# Mutating a minibinder against ribosomal protein uL10

The starting design was a 65-residue, three-helix minibinder modelled against large ribosomal subunit protein uL10 from Parvibaculum lavamentivorans. Its third helix lay along a largely nonpolar surface, with the first helix and N-terminus alongside. All structures and binding effects described here were computed, and none was measured.

Target sequence: MDRAEKSELVTHLNGVFANAGVVVVAHYSGLTVNQMSDLRSRMAKAGASFKVTKNRLAKLALDGTPMTEIGDLFAGPTAIAYSQDPVAAPKVAIEFAKENQKLVILGGAMGQTVLDAKAVKQLADLPSLDELRAKIVGMIQTPATRIAGVLQAPGGQLARVLNAYATKSEAA

Starting binder: EVTEEQLKRAEEIIKKLFEKHIEKADGDDFDVNAFLNDIKKEIEENPDLRIILLPYSFILRQLFQ

This is the structural model for those sequences.
Amino acid sequence: MDRAEKSELVTHLNGVFANAGVVVVAHYSGLTVNQMSDLRSRMAKAGASFKVTKNRLAKLALDGTPMTEIGDLFAGPTAIAYSQDPVAAPKVAIEFAKENQKLVILGGAMGQTVLDAKAVKQLADLPSLDELRAKIVGMIQTPATRIAGVLQAPGGQLARVLNAYATKSEAA
Amino acid sequence: EVTEEQLKRAEEIIKKLFEKHIEKADGDDFDVNAFLNDIKKEIEENPDLRIILLPYSFILRQLFQ
Repeated sequence: MDRAEKSELVTHLNGVFANAGVVVVAHYSGLTVNQMSDLRSRMAKAGASFKVTKNRLAKLALDGTPMTEIGDLFAGPTAIAYSQDPVAAPKVAIEFAKENQKLVILGGAMGQTVLDAKAVKQLADLPSLDELRAKIVGMIQTPATRIAGVLQAPGGQLARVLNAYATKSEAA
Repeated sequence: EVTEEQLKRAEEIIKKLFEKHIEKADGDDFDVNAFLNDIKKEIEENPDLRIILLPYSFILRQLFQ
């Protein structure tokens, strides 16, 4: 890999660490080509991605991102699973690891929050992103009489959240 | 590992915080920072719910930003 290719990879990984909802770090040693292909396919179907990483380049890519604290996880034959949905990559990774003992979950990050392997497993048990958003919107809408003044405020934060959700639902 | 009771407890915590901060607004705009700080306090006070409350905090931060 030449210097230009390494620079492009570091830039790409930096974007992942800066913008992903969650990153899961795993060892993949011993997975066959077919198993790796299956894992990549499952990740894609869930709206997640799986990428084998070079530890040195991954550590460089962490600089300036919220996930700087996970640098020590990048030792040995590592890969990352990542998604905008904070539960998507964990769900696929944990399910795959149950079926394929060679995939070993080391931990990860959700924003600045460092996750150990147990935390990744717990995150995989949670409701989907869409379910959590629906619950939040319901919590705002349920006390309608008590929030009428807040919803009518010009440029109000709650009105903006409800509008964004309604717009997203229409586009879907 | 994550139980339905834990999921319900986390949901009720977030719901009560919305009710509290909506009432505190009293005709003014909703104080997003005060609300998010209270979620941080609930995570500290309820360690068994930490992993459940973090995605709520993450989604809320993105929705208000």

On binder helix 3, I51 met target A119, Q122 and L123, F58 met target G21 and P86, and Y56, I59, L60 and L63 gathered around target I136. Binder helix 1 covered target M139, with E11 forming a salt bridge to target K135.

Each mutant was compared with its parent, the best design up to that point. Below, residues numbered above 65 belong to the target, as does G21, and all others belong to the binder.

## 1. E1H/E11D

E1H/E11D came out behind in the prediction. At the N-terminus, histidine removed a negative charge near target D125 but made only glancing contact. In helix 1, the shorter D11 preserved the salt bridge to K135 and the contact with M139. These contacts did not explain the loss.

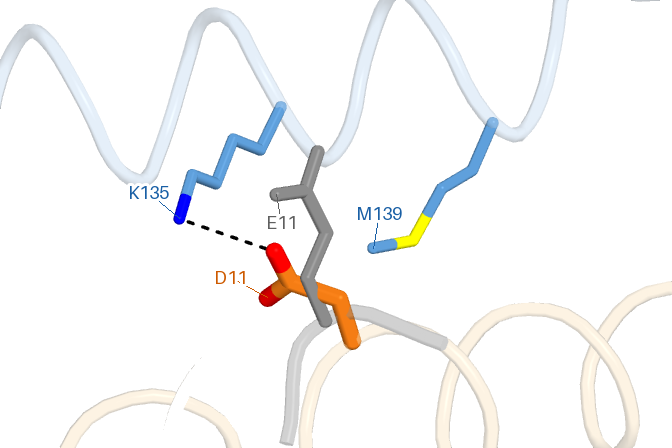
E11D beside target K135 and M139, with the old side chain gray, the new one orange and target residues blue. Only one of the repeated predictions is pictured each time, with dashes for its possible hydrogen bonds; a bond that most other predictions lack is treated as absent in the text.

## 2. I51L/F64A

With I51L/F64A, predicted affinity decreased sharply. Leucine, branched differently from isoleucine, still reached target A119 and Q122 but missed L123. Near the C-terminus, alanine gave up the ring's contacts with Q157, L158 and V161. L63 gained contact with L158, while L60 left I136. Reduced packing at either end of helix 3 could have been responsible.

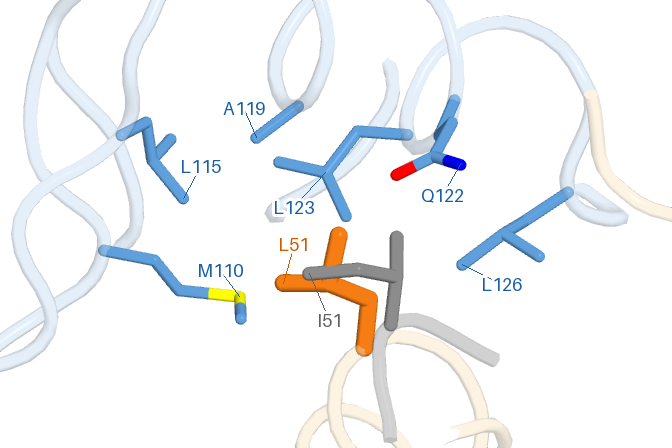
I51L among target A119, Q122, L123 and L126.

## 3. E11K/E19R

E11K/E19R produced a large predicted loss. No reliable pose emerged, so the new contacts were unknown. Both mutations turned helix 1 acids into bases: E11 had paired with target K135, and E19 had lain at the edge of R146. Charge repulsion was a plausible cause.

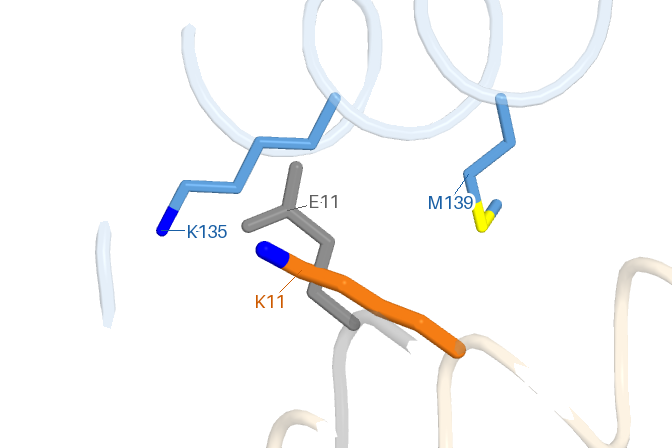
E11K with target K135 and M139.

## 4. L7M/F58W

L7M/F58W gave a predicted gain and became the parent. In helix 1, L7 had only grazed target L126 and P127, whereas the longer methionine rested against P127 and K135. In helix 3, tryptophan kept P86 and exchanged G21 for Q84 and L129. Y56 also gained K135 and M139, although F18 lost I136 and M139. The greater reach of either new side chain may have helped.

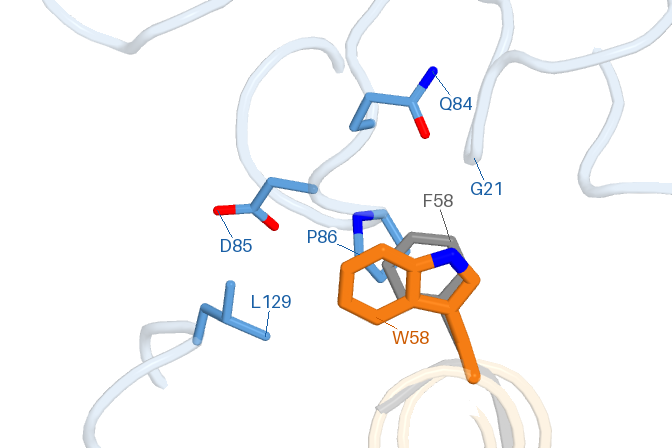
F58W near target G21, Q84, P86 and L129, with the old binder laid onto the new pose.

## 5. I51L/Y56A

I51L/Y56A fell far behind the parent in the prediction. L51 again missed target L123. In the middle of helix 3, Y56 had spanned L132, K135, I136 and M139, of which alanine retained only I136. V2 and M7 also lost contacts. Removing the ring was probably costly, though I51L had now featured in two large losses.

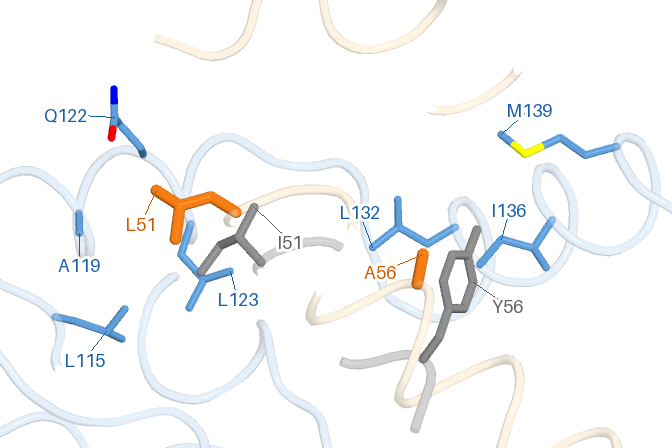
I51L and Y56A with target A119, Q122, L123, L132, I136 and M139.

## 6. R50K/I52Y/L54Q

Predicted affinity decreased for R50K/I52Y/L54Q, all early in helix 3. Lysine stayed against target T113 but lacked arginine's hydrogen bond to the V114 backbone. Y52 made fuller contact with L126, and Q54 kept M110 while replacing nonpolar contact with T113 by a hydrogen bond. Elsewhere, V2 lost its hold on D125 and L126, and I51 left A119, which may have outweighed the additions.

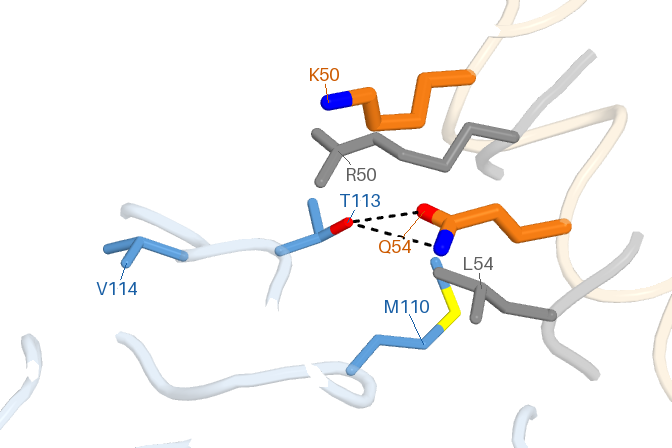
L54Q and R50K beside target M110, T113 and V114.

## 7. E11D/F18Y/D28G

E11D/F18Y/D28G came out ahead in the prediction and was carried forward. D11 maintained the salt bridge to target K135, Y18 lay against I140 as phenylalanine had, and loop position 28 had no lasting target contact in either form. The contacts offered no explanation for the gain. E11D had also been present in mutant 1, so its own contribution remained unclear.

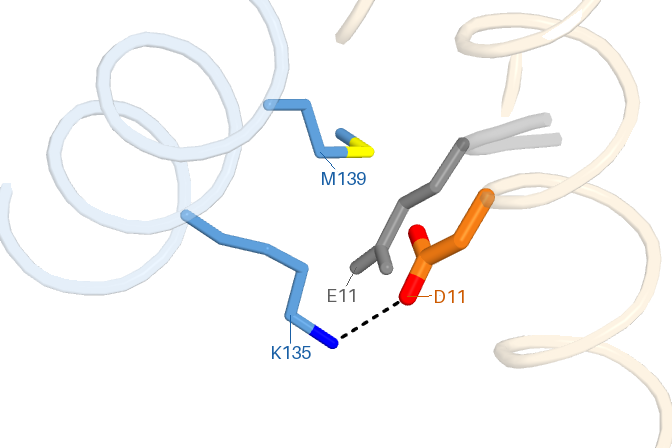
E11D next to target K135 and M139.

## 8. D11M/R50F/P55L

D11M/R50F/P55L left predicted affinity essentially unchanged, and the parent was kept. M11 traded the salt bridge for nonpolar contact with target K135, I136 and M139. F50 settled against T113 and L115, and L55 moved from proline's partners, M110 and L123, to P86, L126 and L132 as the pose shifted. Added hydrophobic contact may have offset the missing charge pair.

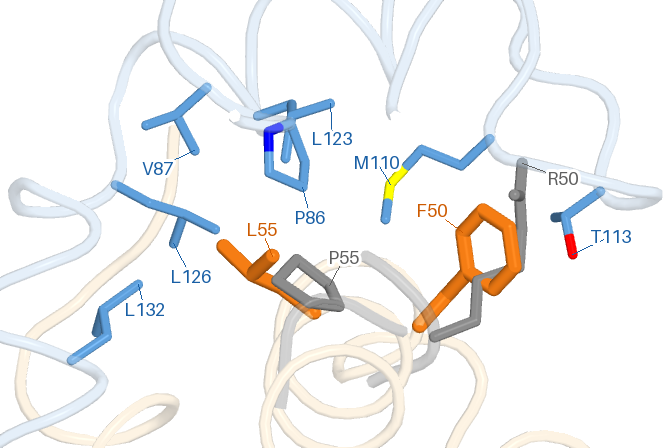
P55L and R50F with target P86, M110, T113, L123, L126 and L132.

## 9. V2A/M7Q

A large predicted loss followed V2A/M7Q. In the N-terminal loop, V2 had contacted target Q122 and L126 and made a backbone hydrogen bond to D125, none of which persisted with alanine. M7 had been only loosely engaged in this parent, and the polar Q7 lay against L126 in a shifted pose. Valine may have been needed to hold the terminus in place.

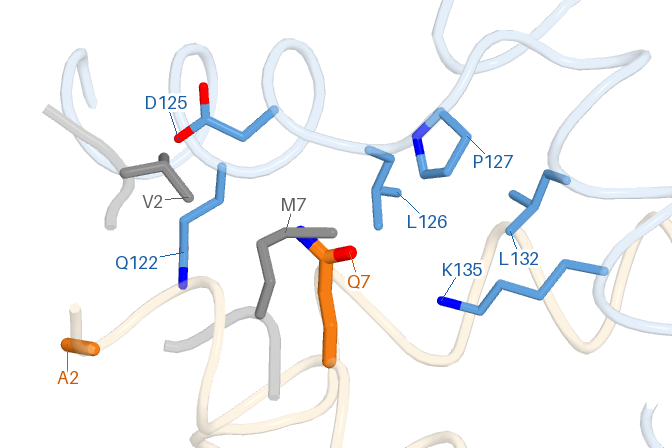
M7Q and V2A near target Q122, D125, L126 and P127.

## 10. K24A/P55V

Predicted affinity increased with K24A/P55V, making it the new parent. Position 24 in helix 1 had no sustained target contact before or after. V55 kept target M110 and exchanged L123 for L126, while W58 gained M110 in place of Q84. A compact hydrophobic residue plausibly suited this nonpolar patch, although either substitution could also have stabilized its helix.

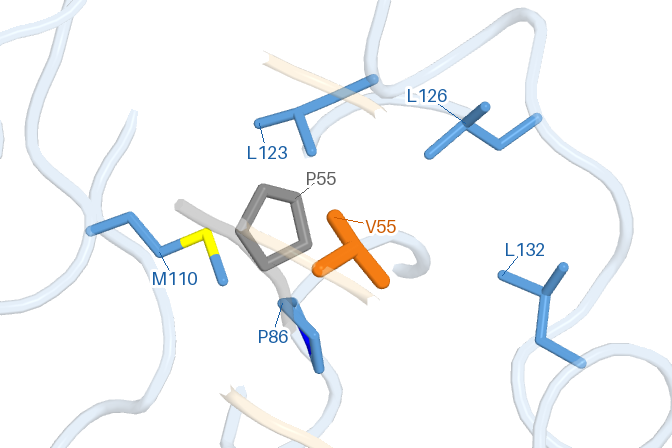
P55V among target M110, L123 and L126.

## 11. E19R/I51F/V55D

E19R/I51F/V55D came out far behind in the prediction, and its placement was too uncertain to assign contacts. In the parent, I51 had met target A119, Q122 and L123, and V55 had met M110 and L126. A bulky ring at the first site or a buried charge at the second could have disrupted the fit. E19R, at the interface margin, was also shared with the similarly uncertain mutant 3.

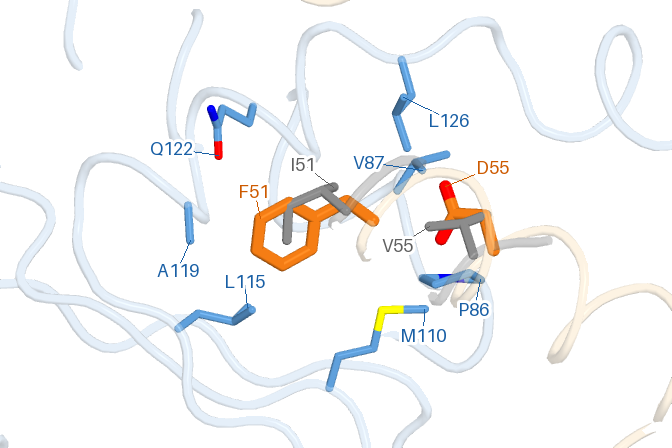
I51F and V55D with target M110, A119, Q122 and L126.

## 12. W58F/L63M

The prediction for W58F/L63M was about level with the parent, which was retained. The smaller F58 held target P86 and L129 but lost M110. M63 lacked the backbone hydrogen bond to L158, yet added R133 and I136 to the existing V137 contact. These conservative replacements were either both tolerated or offset each other.

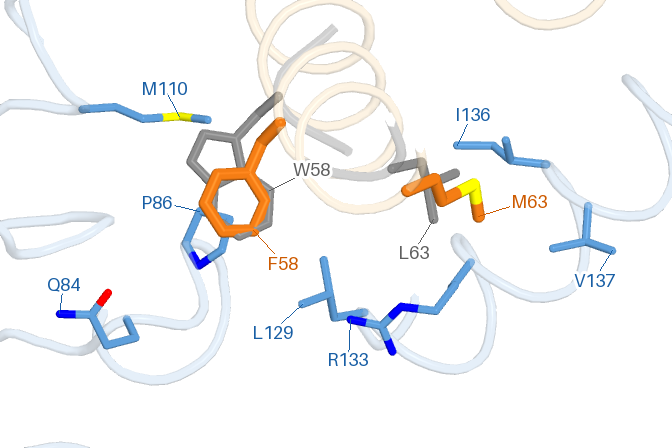
W58F and L63M near target P86, M110, L129, R133, I136 and V137.

## 13. E1R/F64S

E1R/F64S made no appreciable difference to predicted affinity and was not carried forward. R1 only brushed target D125, as glutamate had, despite its opposite charge. S64 gave up the ring's contact with L158. That contact therefore appeared dispensable in this parent, pointing toward I51L as the likelier problem in mutant 2.

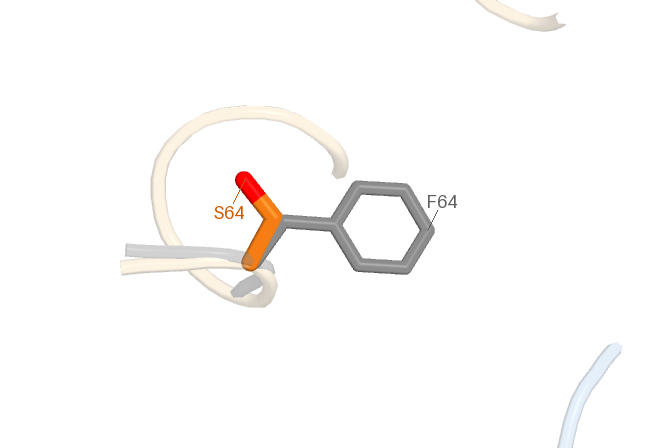
F64S, with the old binder laid onto the new pose and no target residue close enough to be drawn.

## 14. V32Q/R50S

V32Q/R50S brought neither a predicted gain nor a loss, so the parent stood. In helix 2, glutamine lost valine's faint contact with target P154. S50 lost the hydrogen bond to the V114 backbone, while the pose shifted and L54 regained M110. That bond seemed nonessential, making its removal a weak explanation for mutant 6.

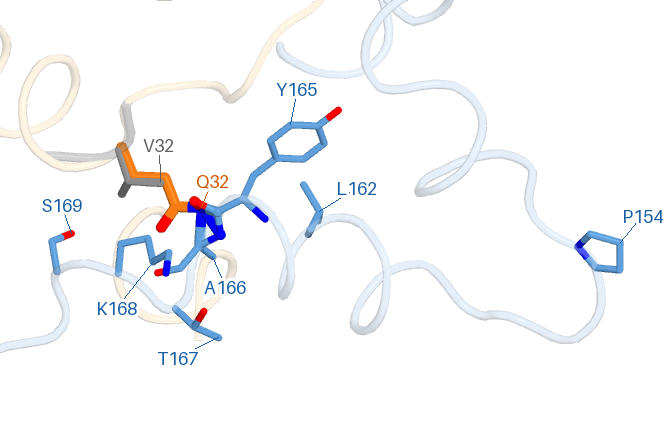
V32Q with target P154, L162 and Y165.

## 15. L60V/L63N

For L60V/L63N, the result was a predicted loss. Late in helix 3, the shorter V60 scarcely reached target I136. The polar N63 lay against R133, giving up V137 and the backbone hydrogen bond to L158, and the pose moved. Since M63 had also lacked that bond, reduced hydrophobic coverage of I136 and V137 was the likelier cause.

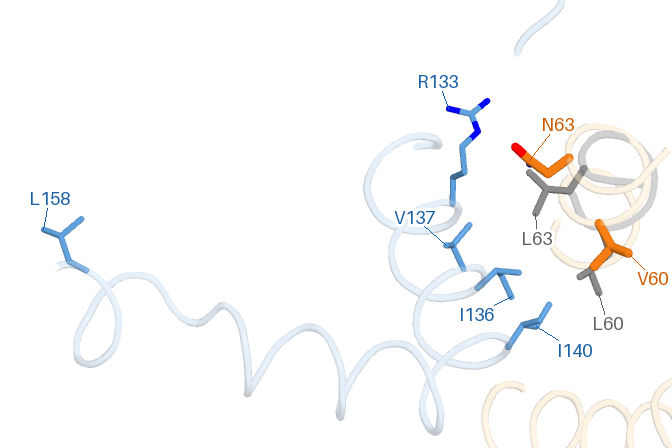
L63N and L60V beside target R133, I136, V137 and L158.

## 16. G28R/I52Y/I59Y

G28R/I52Y/I59Y decreased predicted affinity substantially. R28 remained off the interface. Y52 reached target L126, P127 and L132 and hydrogen-bonded to K135, while Y59 bonded to R133 but lost isoleucine's contact with L132. The pose shifted, separating D11 from M139 and W58 from M110. Despite their new bonds, the tyrosines may have been too bulky for this face of helix 3.

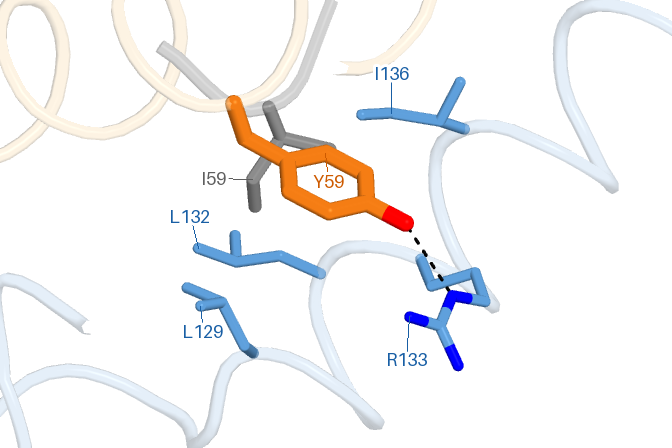
I59Y among target L129, L132, R133 and I136.

## 17. V2A/L63E

V2A/L63E finished behind the parent in the prediction. As in mutant 9, alanine lost the N-terminal contacts with target Q122, D125 and L126. E63 formed a salt bridge with R133 but abandoned V137 and L158. The new charge pair apparently could not make up for the contacts lost at the two ends.

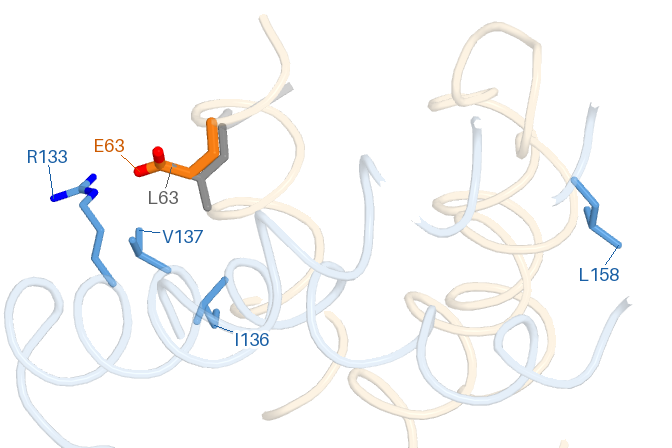
L63E near target R133, I136, V137 and L158.

## 18. D29F/W58I/L60Y

D29F/W58I/L60Y led to a large predicted loss. Loop position 29 stayed clear of the target, and Y60 met I136 as leucine had. I58 kept only M110, losing the P86 and L129 contacts that both tryptophan and phenylalanine had made in mutant 12's comparison. Removal of the aromatic ring was the most apparent explanation, though the other mutations could have contributed.

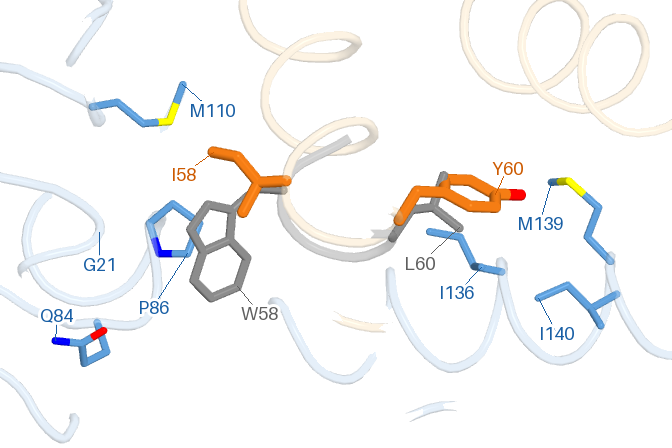
W58I and L60Y with target P86, M110, I136 and I140.

## Final design

Mutant 10 was the best design overall, combining L7M, E11D, F18Y, K24A, D28G, P55V and F58W. It came out far ahead of the starting design in the prediction, with a confidently modelled interface.

Final binder: EVTEEQMKRADEIIKKLYEKHIEAADGGDFDVNAFLNDIKKEIEENPDLRIILLVYSWILRQLFQ

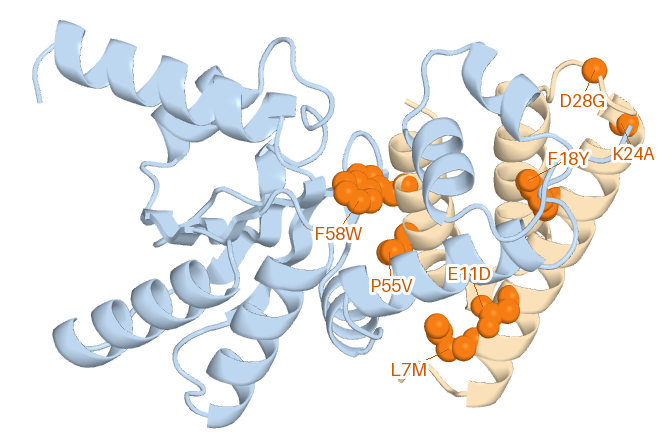
The final complex, with the target pale blue, the binder pale orange and side chains that differ from the start as orange spheres.

## What the predictions favored

Because mutations always came in groups, preferences at individual positions were inferences. The predictions favored a hydrophobic face on binder helix 3: isoleucine at 51 against target A119, Q122 and L123, compact valine at 55 against M110 and L126, and an aromatic ring at 58 against P86 and L129. Y56, I59 and L60 enclosed target I136, and leucine or methionine at 63 covered V137.

Beside this core, the favored design had V2 against target Q122, D125 and L126, M7 against P127, and Y18 against I140. Position 11 suited an acid paired with K135, although methionine was tolerated in one combination. Positions 1, 32, 50 and 64 appeared more permissive.

The changes to avoid, each seen only alongside predicted losses, were alanine at 2 or 56, positive charge at 11 or 19, leucine or phenylalanine at 51, tyrosine at 52 or 59, aspartate at 55, isoleucine at 58, and asparagine or glutamate at 63. Overall, the predictions favored well-fitted nonpolar side chains over new hydrogen bonds or salt bridges gained at the expense of packing.